# Nanobody variants against a DUF4159 domain-containing protein

The target was a DUF4159 domain-containing protein from an Acidobacteriota bacterium.

Target sequence: MKSSRVSLLLLFFLAVLPAYSQRQRQPRLPGYWNENADQVVREFTFARLIYPSWGWRESWTTDYPKADHQFLQGLRGWVQSLLAISGQPVAVSMHDPKVYDYPFIYCVEPGGMELNDNDAAAMREYLLRGGFLMLDDFWGEREWQNVQIQMKKIFPEYTIQELPLTHPLFHCYFDIDEVVQVPNVGNWVYSHQTSEKGGYVPHYEAVVADDGRVLVLIARNTDNGDAWEWIDEPQYALKFGLAAYRLGMNAIVYSMTH

Starting nanobody, numbered sequentially along the chain: EVQLVESGGGLVKPGGSLRLSCAASGFTGNFLVSAWFRQAPGKEREFVSAIFINGRTNYVDSVKGRFTISRDNAKNSLYLQMNSLRAEDTAVYYCAAASLRGDLDGEFEYWGQGTLVTVSS

The predicted pose of the binder on its target:
């Protein structure tokens, strides 16, 4: 037999993943969380933020719940023996006391977000008491200006800053060495475009507390949720799924250990 | 070191069935994507099927309805059930995988050595 056995060794000797350890989870603030703080965290739940937006459209519902479900299925497969993953995503209001059950909340399309004073105070309290917010899928200068305004309502004392790729968030689980613009699936499949609304340059930015903890991770000009939803689309390049899963996983691990 | 080892190839008559297996060792967790490729003599390697971290699957058109990819995460194993085999399915079948820890080049990092499937009377 003269078969051409093609052995393409794309050799990456990856560092062995450190076991995710629930013993390394950062303590929650005493007396504020409704959970028993002495128990091992039994279950991670993907929580999507219900937020007010201007206009007639409820932007928080974008890709809900398919993106959330698809991402959770990937997480469950990856960390099944190290971290309990809820079977269902949830949507939560910043005013619901149950928001304190979720150390990580995901906010999609915040470009039209419009917080009143009570909303901003509730978000501020959640974040300062150990919560974590990820913003995703907003594009261009107008939406960026509004996101800055809304974050300033929450934290008048902080500014949004570029989060350097050397930051521990980008290395706490996977090594993330590149800012990736993850496109809407349709834009990529139809025209190989990665950008929307003039948002040509992707950024990973943050609101960072005085002690160095990232309170808000901001994925500007990129749509990680679409890659979670559409990784199996044949014409949607694998690199976008890789980037989006890594960022999501790192953000979750960071939120549960800081 | 991650290793992928295929098995289950062999000689089968047209219309027959085979089940290919791919055992992964040296890796904890799931791959972002695991896939089967094949290469017929004198031809370039072609995609057959993939299963992704979220459980969704893809197939090349020529095998849809005949081949089924599946995965057992507890055993670190990937399978390809091949039914209604045709002479055109004769090839060396390769298991491939990409991890969440690989480079952002969009290529599969890990490949098996292949298992031969021959469909002939």

All structures were predicted, and the binding outcomes were computed from them rather than measured.

1. The first mutant carried p.Arg56Gly in CDR2, and its predicted binding was stronger than that of the starting design. Arg56 had packed against target Asp232 and formed a salt bridge with it, but also lay near the positive charge of target Lys66. Glycine made only marginal contact with Asp232, and the nanobody shifted on the target. Relief of charge repulsion, or greater freedom for the loop, may have outweighed the lost salt bridge. This mutant became the best design so far.

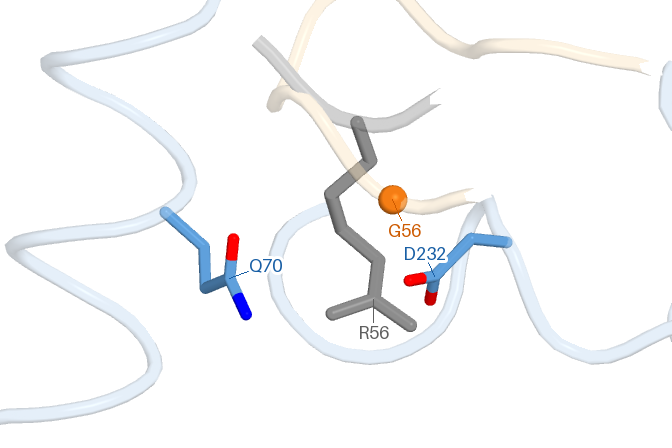
The p.Arg56Gly site, with the old side chain in gray, the new residue in orange, and target Gln70 and Asp232 in blue. In every panel, a dashed line is a polar contact in that particular model; the text counts only contacts that most of the models share.

2. With p.Phe52Asn in CDR2, predicted binding was greatly reduced relative to the best design so far. The phenylalanine ring had rested against target Ile231 and Asp232. The mutant could not be placed on the target with confidence, so its contacts were unknown. A small, polar amide was probably a poor substitute for a broad ring beside the nonpolar Ile231. Phe52 was retained.

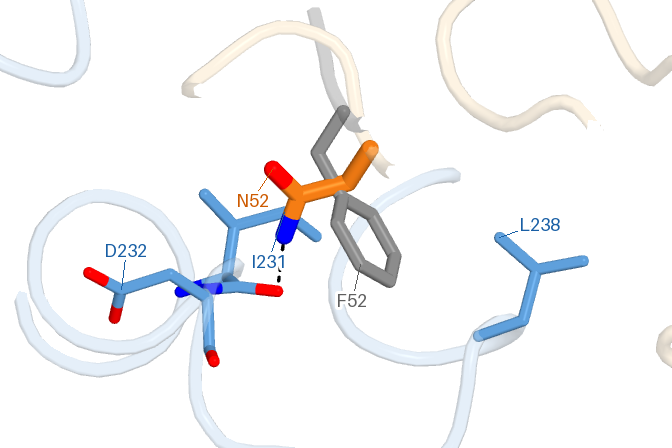
The p.Phe52Asn mutation beside target Ile231, Asp232 and Leu238.

3. The CDR2 mutation p.Asn54Ser gave much weaker predicted binding. Asn54 had hydrogen-bonded to target Gln70 and packed against target Ile231. Serine kept a hydrogen bond to Gln70 but packed against that residue instead of Ile231, and the binding pose moved. The hydrogen bond alone was evidently not enough; the longer asparagine may have reached Gln70 while holding the loop in a more favorable position. Asn54 stayed.

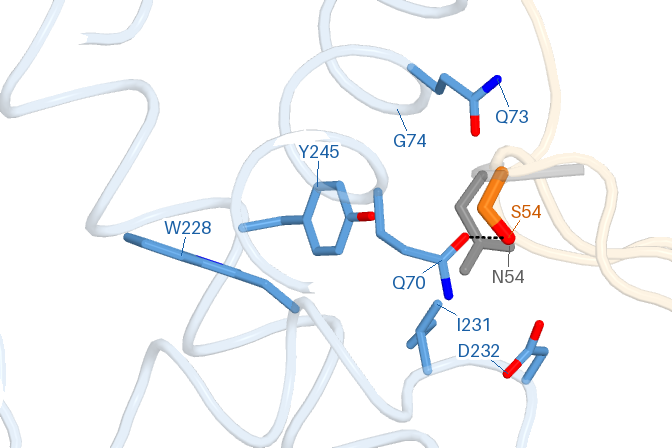
The p.Asn54Ser mutation among target residues including Gln70, Gln73 and Ile231.

4. The mutant with p.Leu100Phe in CDR3 was expected to be a far weaker binder. Leu100 had nestled among target Trp78, Phe174, Leu242 and Tyr245, with its backbone hydrogen-bonded to target Arg246. Phenylalanine preserved all of this except the Leu242 contact, while neighboring binder Arg101 lost its contact with Trp78. Both side chains are hydrophobic, so the likelier problem was the fit of a larger, rigid ring. The mutation was not carried forward.

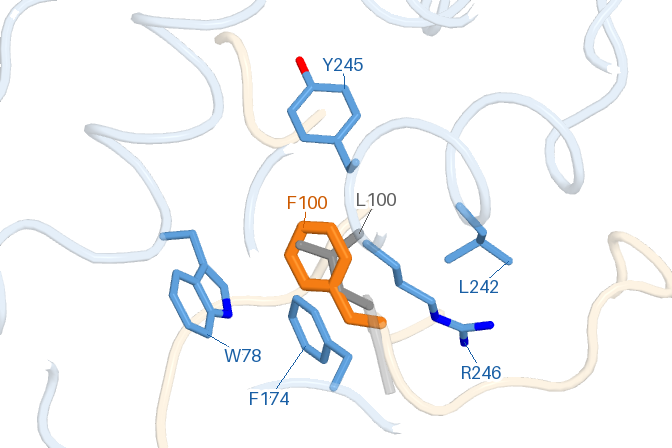
The p.Leu100Phe mutation with target Trp78, Phe174, Leu242, Tyr245 and Arg246.

5. After p.Ile53Ser in CDR2, predicted binding fell sharply. Ile53 had lain against target Gly74, Trp78 and Tyr245, a largely nonpolar surface formed by helices. No reliable binding pose emerged for the serine mutant. Its short, polar side chain presumably could not cover that surface as isoleucine had, and Ile53 was kept.

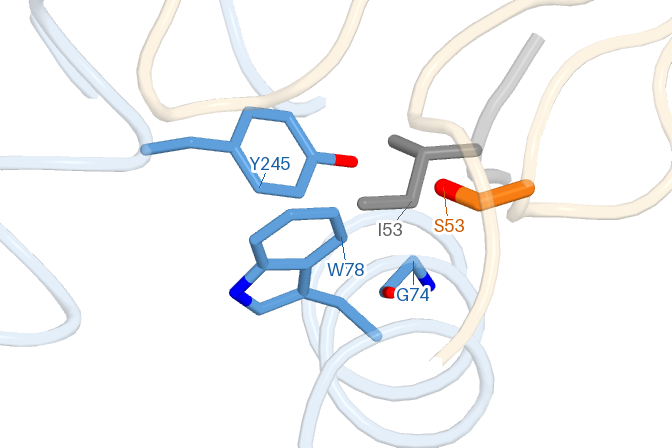
The p.Ile53Ser mutation next to target Gly74, Trp78 and Tyr245.

6. In CDR1, p.Leu32Phe improved predicted binding. Leu32 had contacted target Ile231, Leu238 and Leu242, and phenylalanine kept these while also reaching target Gly241 and Tyr245. A glycine leaves a hollow on a helix surface, which the flat ring may have filled. Elsewhere, binder Leu104 gained contact with target Arg246, while binder Phe27 and Asn30 stopped packing against target Trp78 and Gly77, respectively. The mutation joined p.Arg56Gly in the best design so far.

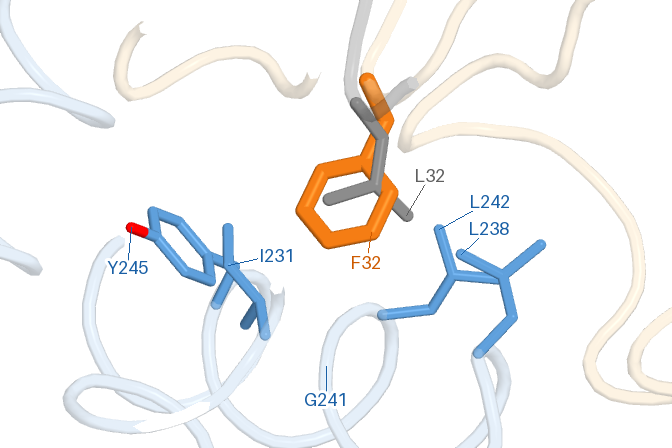
The p.Leu32Phe mutation with target Ile231, Leu238, Gly241, Leu242 and Tyr245.

7. The next mutant, p.Phe52Tyr in CDR2, left predicted binding essentially unchanged. Tyrosine lay against target Ile231 and Asp232 just as phenylalanine had, and its hydroxyl added no hydrogen bond to the target. Set beside the asparagine result, this suggested that the ring was the useful feature at this position. The design kept Phe52.

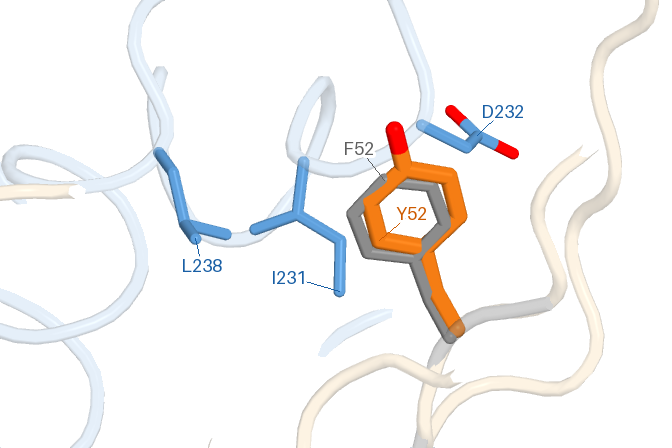
The p.Phe52Tyr mutation beside target Ile231, Asp232 and Leu238.

8. With p.Ala98Leu in CDR3, the nanobody was expected to be a stronger binder. Ala98 had only grazed target Leu238, and leucine made similarly light contact with target Leu238 and Leu242. Binder Phe27 and Asn30 regained their packing against target Trp78 and Gly77, and Asn30 now used its own backbone to hydrogen-bond to the Gly77 backbone. Meanwhile, binder Leu100 lost contact with target Leu242, as did binder Leu104 with target Arg246. The new leucine's own contacts did not explain the gain, which may have come from repositioning the surrounding loops. The mutation was added to the best design so far.

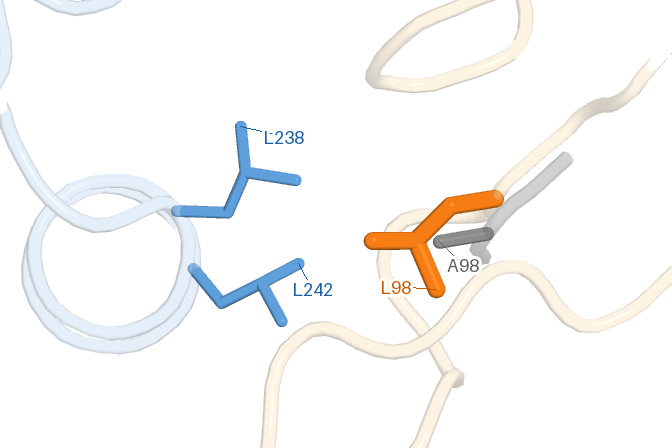
The p.Ala98Leu mutation near target Leu238 and Leu242.

9. When p.Phe52Tyr was tried again, now alongside Leu98, predicted binding stayed about the same. In this background, either ring packed against target Ile231, Asp232 and Leu238. The hydroxyl again seemed to be tolerated without contributing, so Phe52 remained.

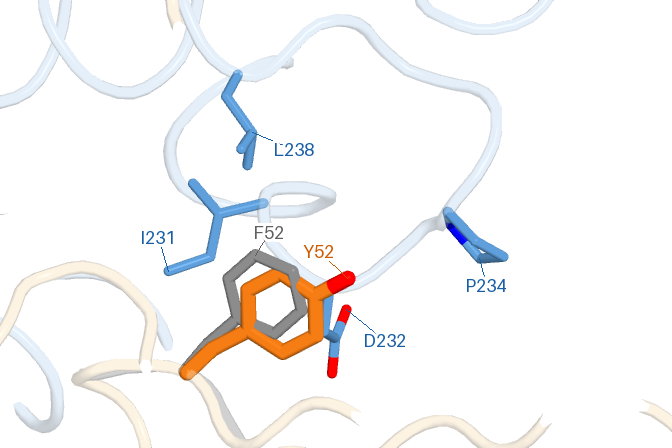
The p.Phe52Tyr mutation with target Ile231, Asp232, Pro234 and Leu238.

10. The CDR3 mutation p.Ser99Thr made no appreciable difference to predicted binding. Ser99 had brushed target Trp78 and Leu242, whereas threonine, with its extra methyl group, packed more fully against Trp78. That added contact was apparently too minor to matter, and the mutation was not adopted.

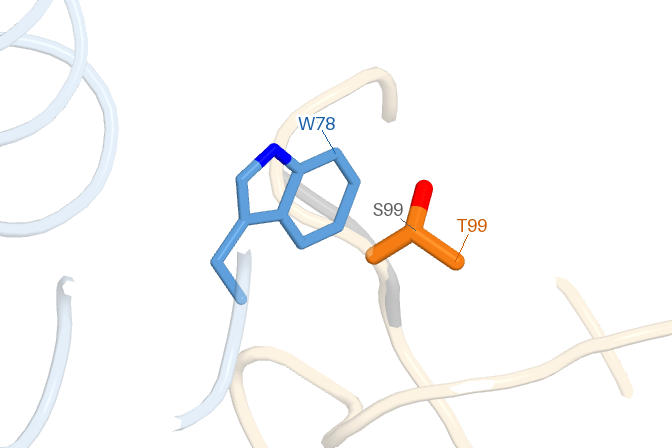
The p.Ser99Thr mutation beside target Trp78.

11. For p.Leu100Ile in CDR3, predicted binding was weaker. Isoleucine retained leucine's contacts with target Trp78 and Phe174 and the backbone hydrogen bond to target Arg246, but no longer reached target Tyr245. Binder Phe32 also lost contact with target Leu238, and binder Arg101 traded its packing against Trp78 for a hydrogen bond to the backbone of target Tyr173. Binder Leu98 gained packing against target Leu242, and binder Asn30 changed how it bonded to target Gly77. Isoleucine branches closer to the backbone than leucine does, which probably put the same bulk in a less useful place. Leu100 was retained.

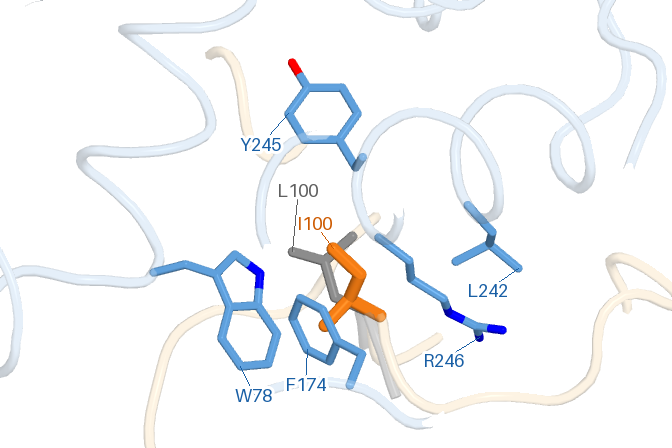
The p.Leu100Ile mutation among target Trp78, Phe174, Leu242, Tyr245 and Arg246.

12. Introducing p.Gly56Asn in CDR2 left predicted binding about level with the best design so far. Where glycine had scarcely met target Asp232, asparagine packed against it and hydrogen-bonded to both Asp232 and target Gln70. Binder Asn54, however, lost its packing against Gln70. That loss, or the cost of stripping water from polar groups, may have offset the new bonds. Both uncharged residues tried here thus appeared acceptable, consistent with arginine's charge or length having been a burden. Gly56 stayed.

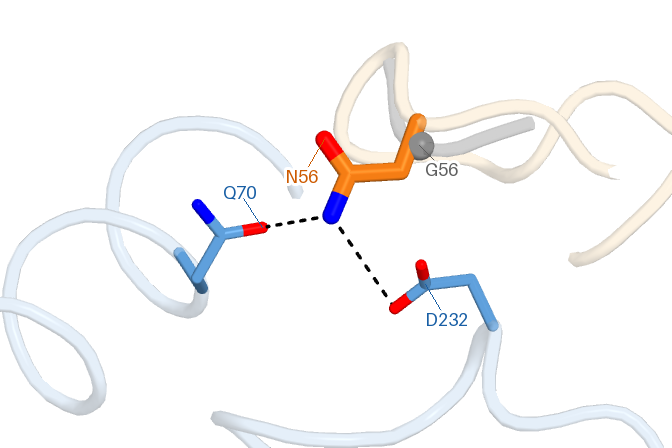
The p.Gly56Asn mutation with target Gln70 and Asp232.

13. The CDR1 mutant p.Phe32Ile was expected to be a weaker binder. Isoleucine still touched target Ile231, Gly241 and Leu242 but gave up the ring's contacts with target Leu238 and Tyr245. Binder Ile53 and Leu104 lost their packing against target Trp78 and Ala243, respectively. Binder Asn54 exchanged its hydrogen bond to target Gln70 for bonds to target Asp232 and the backbone of target Glu229. Like leucine before it, isoleucine seemed too small to span this patch as the ring did, and Phe32 was kept.

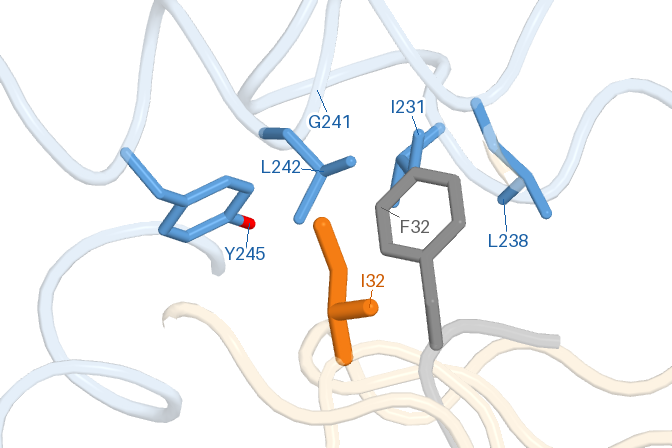
The p.Phe32Ile mutation among target Ile231, Leu238, Gly241, Leu242 and Tyr245.

14. With p.Leu100Val in CDR3, predicted binding was greatly reduced. Valine kept the contacts with target Trp78 and Phe174 and the backbone hydrogen bond to target Arg246, but fell short of target Tyr245. Binder Phe27 lost contact with Trp78, and binder Phe32 with target Ile231. As in the isoleucine mutant at this position, binder Arg101 gained a hydrogen bond to the backbone of target Tyr173, and the bond between binder Asn30 and target Gly77 rearranged. Valine shares isoleucine's early branching and is smaller, which may account for the larger penalty. Leu100 remained.

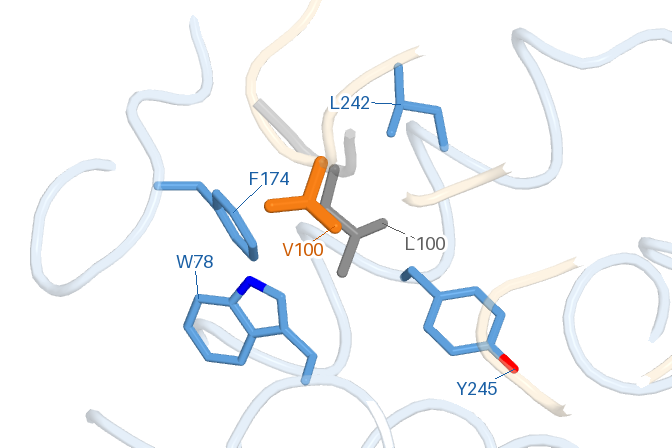
The p.Leu100Val mutation with target Trp78, Phe174, Leu242 and Tyr245.

The best design overall was mutant 8, which combined p.Leu32Phe, p.Arg56Gly and p.Ala98Leu. Its predicted binding was far stronger than that of the starting design, and its interface was modelled with confidence.

Final nanobody: EVQLVESGGGLVKPGGSLRLSCAASGFTGNFFVSAWFRQAPGKEREFVSAIFINGGTNYVDSVKGRFTISRDNAKNSLYLQMNSLRAEDTAVYYCAALSLRGDLDGEFEYWGQGTLVTVSS

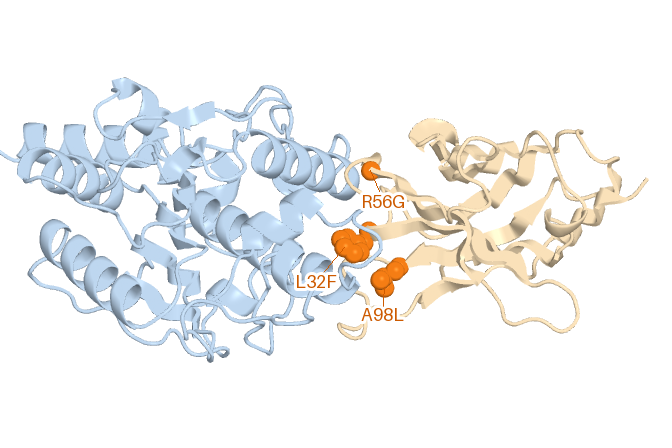
The whole final complex, with the target in pale blue, the nanobody in pale orange, and side chains that differ from the start as orange spheres.

The predictions favored a binder that covered the target's hydrophobic surface around Trp78, Phe174, Ile231, Leu238, Leu242 and Tyr245 with closely fitting side chains. On the nanobody, that meant phenylalanine at 32, an aromatic ring at 52 (phenylalanine or tyrosine), nonpolar isoleucine at 53 and specifically leucine at 100. Leucine was also preferred to alanine at 98, perhaps through an effect on nearby loops. Around this core, the favored design made hydrogen bonds from binder Asn54 to target Gln70, from binder Asn30 and Asn58 to the target backbone at Gly77 and Asp232, and from the binder backbone at 100 and 102 to target Arg246. Binder position 56 did best with uncharged glycine or asparagine, and 99 accepted serine or threonine.

The predictions disfavored arginine at binder position 56, small polar residues at 52 or 53, shortening Asn54 to serine, and smaller aliphatic residues at 32. At 100, they penalized both a phenylalanine ring and side chains that branch near the backbone. Extra contacts at 56 and 99 brought no predicted gain, while the size and shape of the hydrophobic side chains repeatedly mattered.